Engineer: The target is a Rieske domain-containing protein from Bacteroidota, possibly just one domain of it. The site is a surface made mostly of loops, and the design is a 67-residue minibinder.

Target sequence: MNLNLPLYSPLSNTGNAVFVGTNGVGTRGIFVMNVGLEQFRAFEASCPNHAPNECSTMELNGQTAVCPCEDFEYSLFTGQQFSRPEDGMRYYDMLEYNTTFNGGVVSVSN

Starting binder: SNVAQEFFDRLEERLALFKDDEPDSVVKEFVREFAREFGYEYGLSESEVREYGRMGILLAKNLKRNQ

This is the structural model for those sequences.
């Protein structure tokens, strides 16, 4: 499944992300982040640390994704979780899709 | 540990048993079956099983990419 996104504001600026709710690419949508130097990263919006449910679709907050279930926060530059509990349990970072950028279009695929 | 963490933890352990050259189609079918069995064990709906299956396939691709 492929998603093609033409560059537009805000996605054309380094450090900006967009949420794309859609059929076909993400389980619950995707975030696409402009990480600079014509590079982009795309992450699944379903939280990797909560069962799929009403609270586990993450929300865009500037340069982070936030899971409302327990307010887990993730960097959209790296996909890494901030402030994970120190309880000895394994916590997962965001799941990433492939991206390419060509001819002014960001292509996202699994 | 919650259900999602349990799913990914157990799936990752099973995925580590595949050879590096295992065809993607074999891995994907394994993940789908794993999700169905997991869903039966945890009482998940068919839609939840499909969501976990898609997430598991993405995990498998992420693990390969980080090699």
């Amino acid at each position: 499944m492929n998603l093609n996104l033409p560059l537009y504001s805000p996605l054309s600026n380094t450090g900006n992300a967009v949420f794309v709710g859609t059929n076909g690419v993400g389980t619950r949508g995707i975030f696409v982040m402009n990480v600079g130097l014509e590079q982009f990263r795309a992450f699944e919006a379903s939280c990797p640390n909560h069962a799929p449910n009403e609270c586990s679709t993450m929300e865009l907050n500037g340069q982070t994704a936030v899971c409302p279930c327990e307010d887990f926060e993730y960097s959209l530059f790296t996909g890494q979780q901030f402030s994970r509990p120190e309880d000895g349990m394994r916590y997962y970072d965001m799941l990433e899709y492939n991206t390419t950028f060509n001819g002014g279009v960001v292509s996202v695929s699994n | 540990s919650n259900v999602a963490q349990e799913f990914f933890d157990r799936l990752e352990e099973r995925l580590a048993l595949f050879k590096d050259d295992e065809p993607d189609s074999v891995v994907k079918e394994f993940v789908r079956e794993f999700a169905r069995e997991f869903g039966y064990e945890y009482g998940l709906s068919e839609s939840e099983v499909r969501e976990y299956g898609r997430m598991g396939i993405l995990l498998a691709k992420n693990l390969k990419r980080n090699q």

How do they meet?

Analyst: Every structure here, and every gain, loss or neutral effect, is a computed estimate rather than a measurement. Binder helix 1 lies against target P48, N49, H50, R90, Y92 and L95. Helix 3 runs from target T27, R28 and P52 across to L95, E96 and Y97.

Engineer: With that design as the current lead, what does L58S do?

Analyst: Binder L58, in helix 3, rests against target L95 and Y97. With serine, predicted affinity falls. The variant has no reliable bound position, probably because a small polar side chain cannot cover that hydrophobic patch.

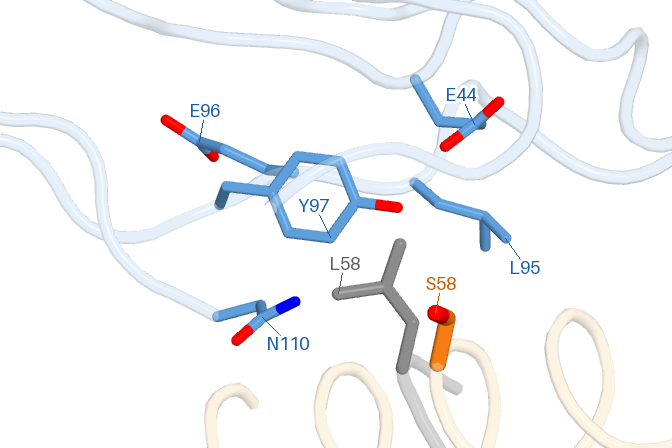
L58S near target E44, L95, E96, Y97 and N110, with the old side chain gray, the new one orange and target residues blue. The close-ups each come from a single predicted structure, whose polar contacts are dashed; the description keeps to bonds found in a majority of the models.

Engineer: What about V26I?

Analyst: Binder V26, in helix 2, makes no lasting contact with the target. Computed binding stays about level. Isoleucine makes none either, so its extra carbon seems to offer the interface nothing, and valine stays.

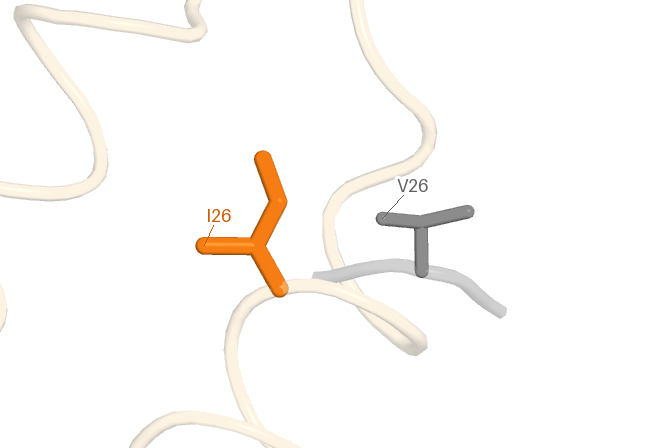
V26I, with the old binder laid onto the new pose and no target residue close enough to draw.

Engineer: And N2H, in helix 1?

Analyst: Binder N2 hydrogen-bonds to the backbone of target N49. The modelled interaction is essentially unchanged. Histidine leans on target M89 instead, while binder R65 picks up contact with target N98. The gains may offset the lost bond, and the change is not kept.

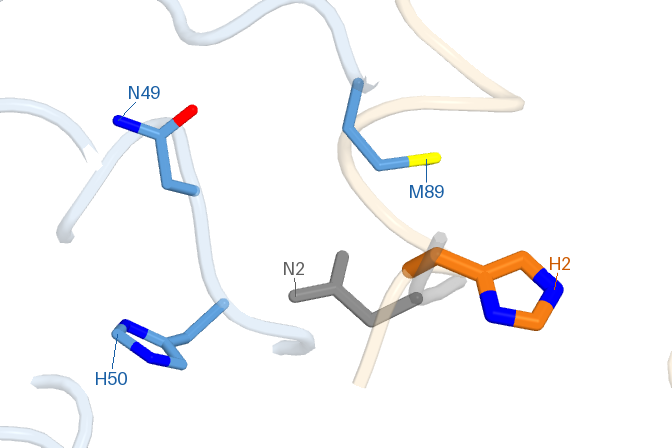
N2H beside target N49, H50 and M89.

Engineer: How does N62W fare?

Analyst: Binder N62, in helix 3, fits against target L95 and E96 and hydrogen-bonds to the E96 backbone. Computed binding goes down with tryptophan, and no dependable pose emerges. The large ring probably cannot reproduce the small amide's fit and bond.

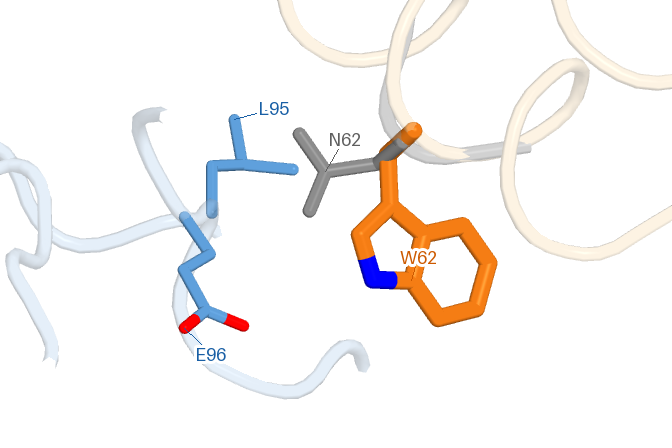
N62W laid onto the earlier design's pose, with target L95 and E96.

Engineer: What happens with R65Y?

Analyst: Binder R65, near the end of helix 3, also hydrogen-bonds to the backbone of target E96. The modelled interaction gets weaker, and the variant's placement is uncertain. Tyrosine may lack the flexible reach that brings arginine's donor groups to that backbone.

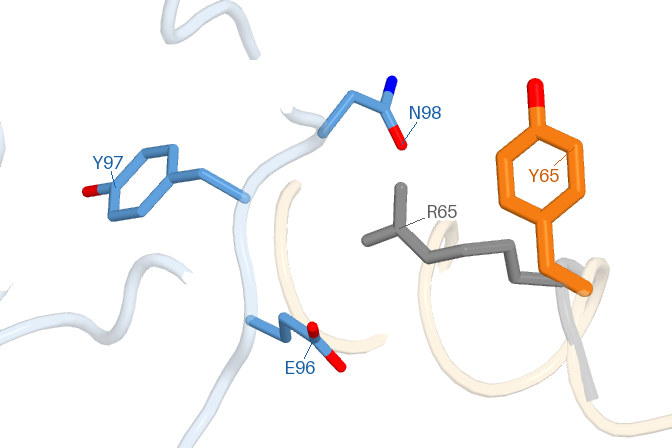
R65Y with target E96, Y97 and N98.

Engineer: And N62K?

Analyst: This replaces the binder asparagine that touches target L95 and bonds to the E96 backbone. Predicted affinity falls, with no trustworthy pose to inspect. Lysine might look attractive near a glutamate, but the original bond is to the main chain, so geometry likely matters more than charge.

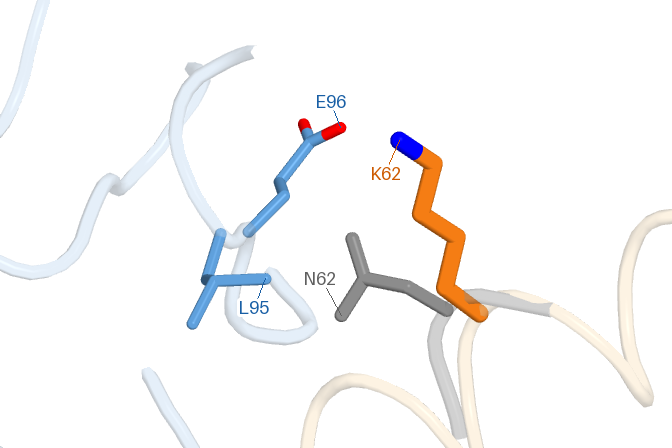
N62K next to target L95 and E96.

Engineer: What does R54K do?

Analyst: Binder R54, in helix 3, only grazes target T27. Predicted affinity holds about steady. Lysine grazes the same residue and retains the positive charge, which may be why so little changes. The current lead keeps arginine.

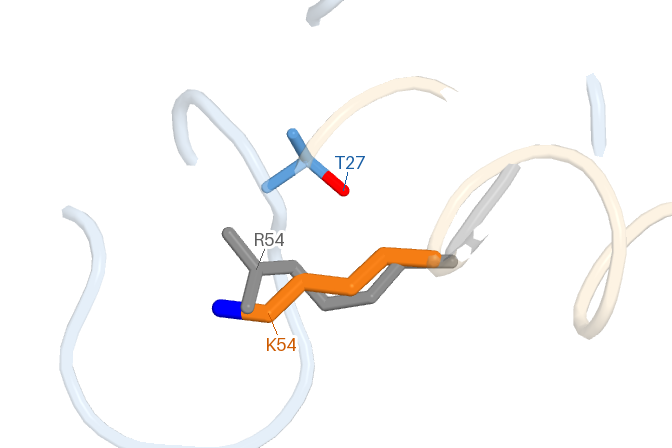
R54K beside target T27.

Engineer: How about Q5F?

Analyst: Binder Q5, in helix 1, lightly brushes target N49, R90, Y91 and Y92. Computed binding goes down. The variant cannot be placed with confidence, but a rigid ring may suit this spot between loops less well than a flexible, polar glutamine.

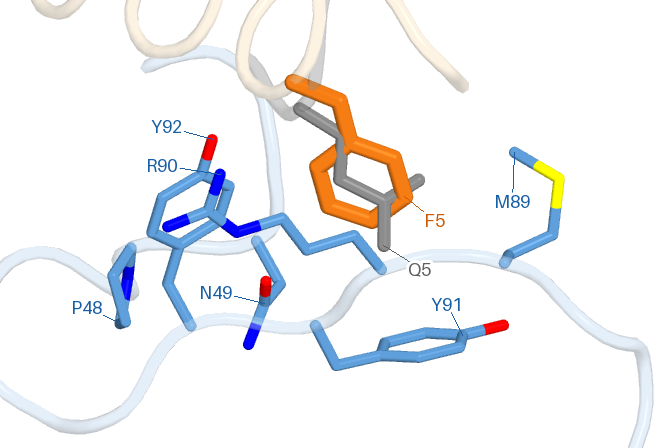
Q5F among target P48, N49, M89, R90, Y91 and Y92.

Engineer: What about R65W?

Analyst: The binder gives up the arginine that bonds to the backbone of target E96. Predicted affinity falls, and the pose is unresolved. Tryptophan can donate a hydrogen bond, but perhaps not from the position arginine reaches, and it carries no charge.

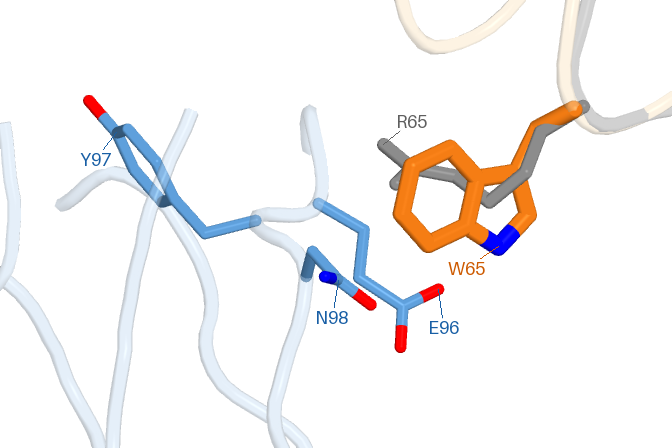
R65W near target E96, Y97 and N98.

Engineer: And N62Y?

Analyst: Tyrosine replaces the binder amide that sits against target L95 and bonds to E96. The modelled interaction gets weaker, with no convincing bound arrangement. Like tryptophan and lysine, tyrosine is longer than asparagine, suggesting that this position needs a compact hydrogen-bonding group.

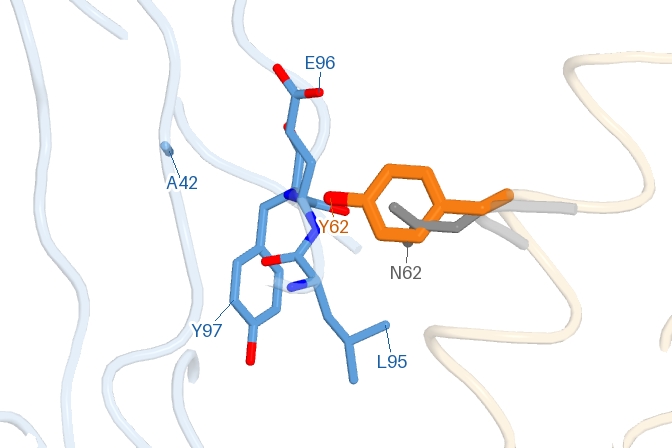
N62Y laid onto the earlier design's pose, with target A42, L95, E96 and Y97.

Engineer: What comes of L59F?

Analyst: Binder L59, in helix 3, touches target L95. Predicted affinity rises, and this variant becomes the current lead. Phenylalanine keeps that contact and also reaches target Y92, so its broad ring probably covers the hydrophobic surface more fully.

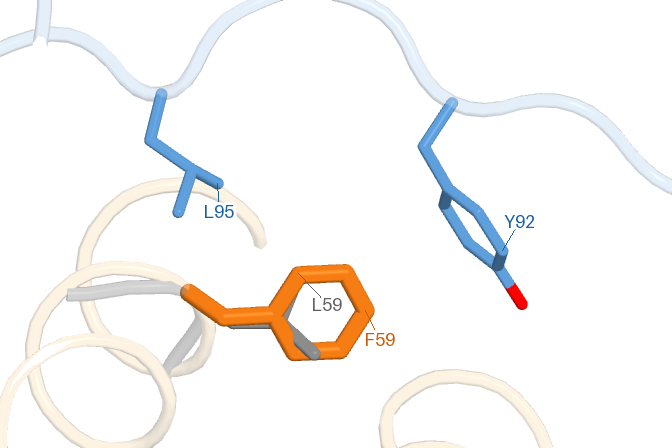
L59F with target Y92 and L95.

Engineer: On that background, what does F8L do?

Analyst: Binder F8, in helix 1, lies against target P48, Y92 and L95. Computed binding is about the same, although leucine retains only the Y92 contact. Binder F59 may cover enough of the patch to make a smaller side chain tolerable. The current lead keeps F8.

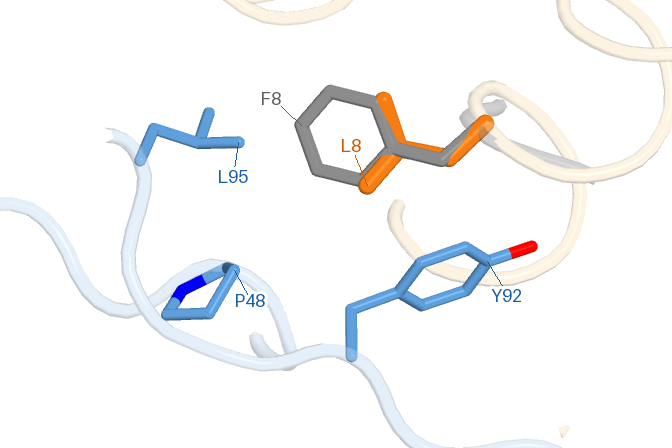
F8L beside target P48, Y92 and L95.

Engineer: And F59I?

Analyst: Binder F59 spans target Y92 and L95. With isoleucine, predicted affinity falls sharply, and no reliable pose remains. Losing the ring may be only part of the cause: unlike the original leucine, isoleucine branches right beside the backbone, which could fit this helix and patch poorly.

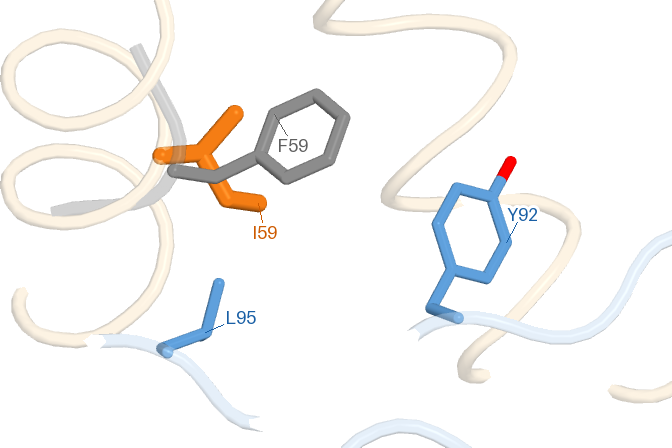
F59I with target Y92 and L95.

Engineer: How does Q5Y fare?

Analyst: In the current lead, binder Q5 hydrogen-bonds to the backbone of target R90. The modelled interaction gets weaker. Tyrosine settles against target N49, M89 and Y91, but the R90 bond disappears, as does the bond from binder N2 to the backbone of target N49. As with phenylalanine, a ring here seems to disturb more than it adds.

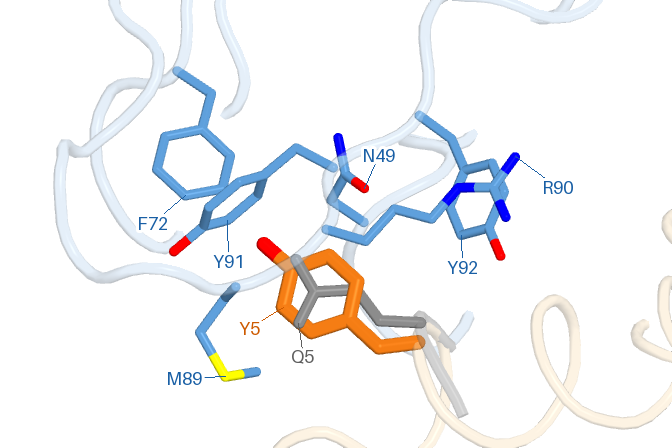
Q5Y among target N49, F72, M89, R90, Y91 and Y92.

Engineer: What about R65F?

Analyst: Binder R65 now hydrogen-bonds to target N98 as well as the E96 backbone. Computed binding goes down. Phenylalanine finds no stable contact, and its side chain has no donor group. All three aromatic replacements point to a need for arginine's polar reach.

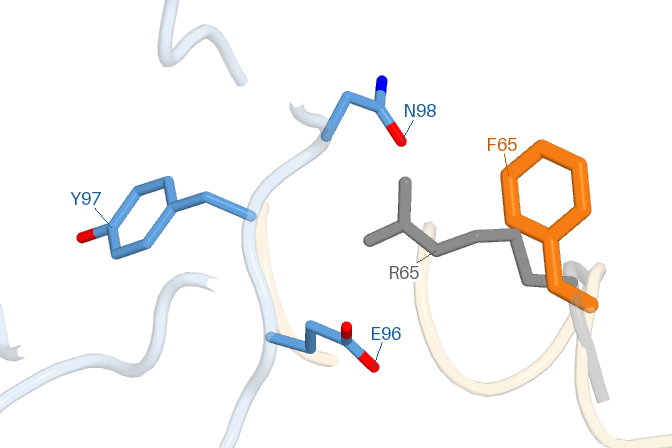
R65F near target E96, Y97 and N98.

Engineer: What does K28E do?

Analyst: Binder K28, in helix 2, has no persistent contact with the target. Computed binding goes up, and K28E joins L59F in the current lead. Glutamate has no such contact either, so the contacts do not explain this. The charge reversal might act through longer-range electrostatics or the binder's own fold.

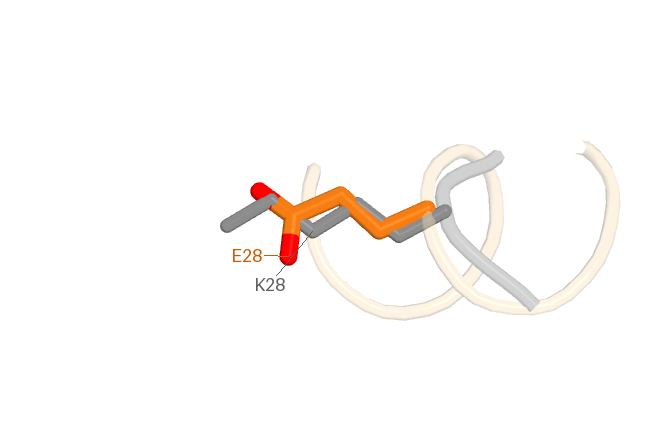
K28E, with no target residue close enough to draw.

Engineer: And E48Q?

Analyst: Binder E48, in helix 3, just skims target P52. The modelled interaction gets much stronger, and the change is kept. Glutamine hydrogen-bonds to the P52 backbone, probably because its amide can donate to a carbonyl, which charged glutamate cannot. Binder V3 and Y52 also gain contact with target A51, and binder Q5 with target M89, suggesting that both helices seat more closely.

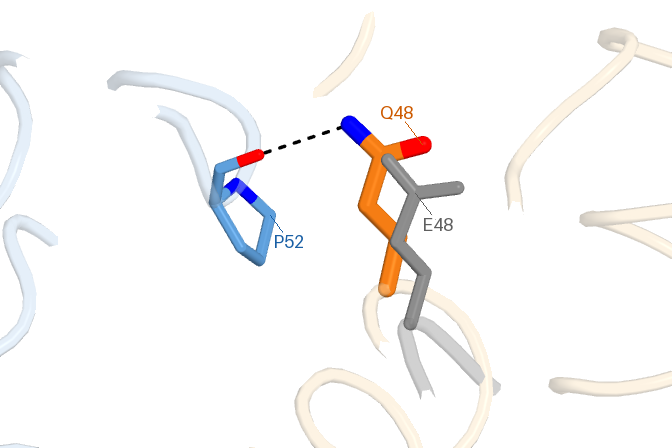
E48Q beside target P52.

Engineer: Which design comes out best overall?

Analyst: The one carrying L59F, K28E and E48Q. Its predicted affinity is far above that of the starting binder, and its interface is modelled with confidence.

Final binder: SNVAQEFFDRLEERLALFKDDEPDSVVEEFVREFAREFGYEYGLSESQVREYGRMGILFAKNLKRNQ

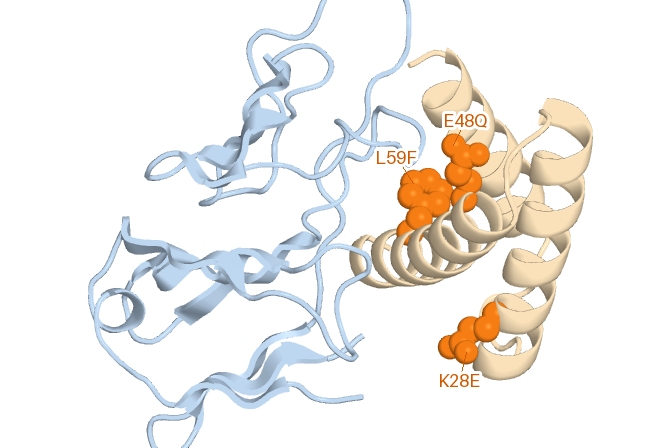
The whole final complex, with the target pale blue, the binder pale orange and the side chains that differ from the start as orange spheres.

Engineer: So what does this target want from a binder?

Analyst: The predictions favor a hydrophobic center over target Y92, L95 and Y97, supplied by binder F8, M55, L58 and F59. Of the residues tried, phenylalanine does best at binder position 59 and leucine at 58, while position 8 accepts either.

Around that center, they favor side chains that hydrogen-bond to the target's backbone: binder Q48 to target P52, and a compact N62 and long R65 to target E96. Salt bridges from binder E12 to target R90 and binder E51 to target R28 also appear in the final model, though no variant tests them. Away from the interface, glutamate is preferred to lysine at binder position 28, for unclear reasons.

On the binder, the predictions argue against aromatic rings at 5, 62 and 65, lysine at 62, serine at 58 and especially isoleucine at 59. Added bulk appears to help where it extends a hydrophobic contact, and to hurt where it displaces a polar side chain that ties into the target's R90 or E96 backbone.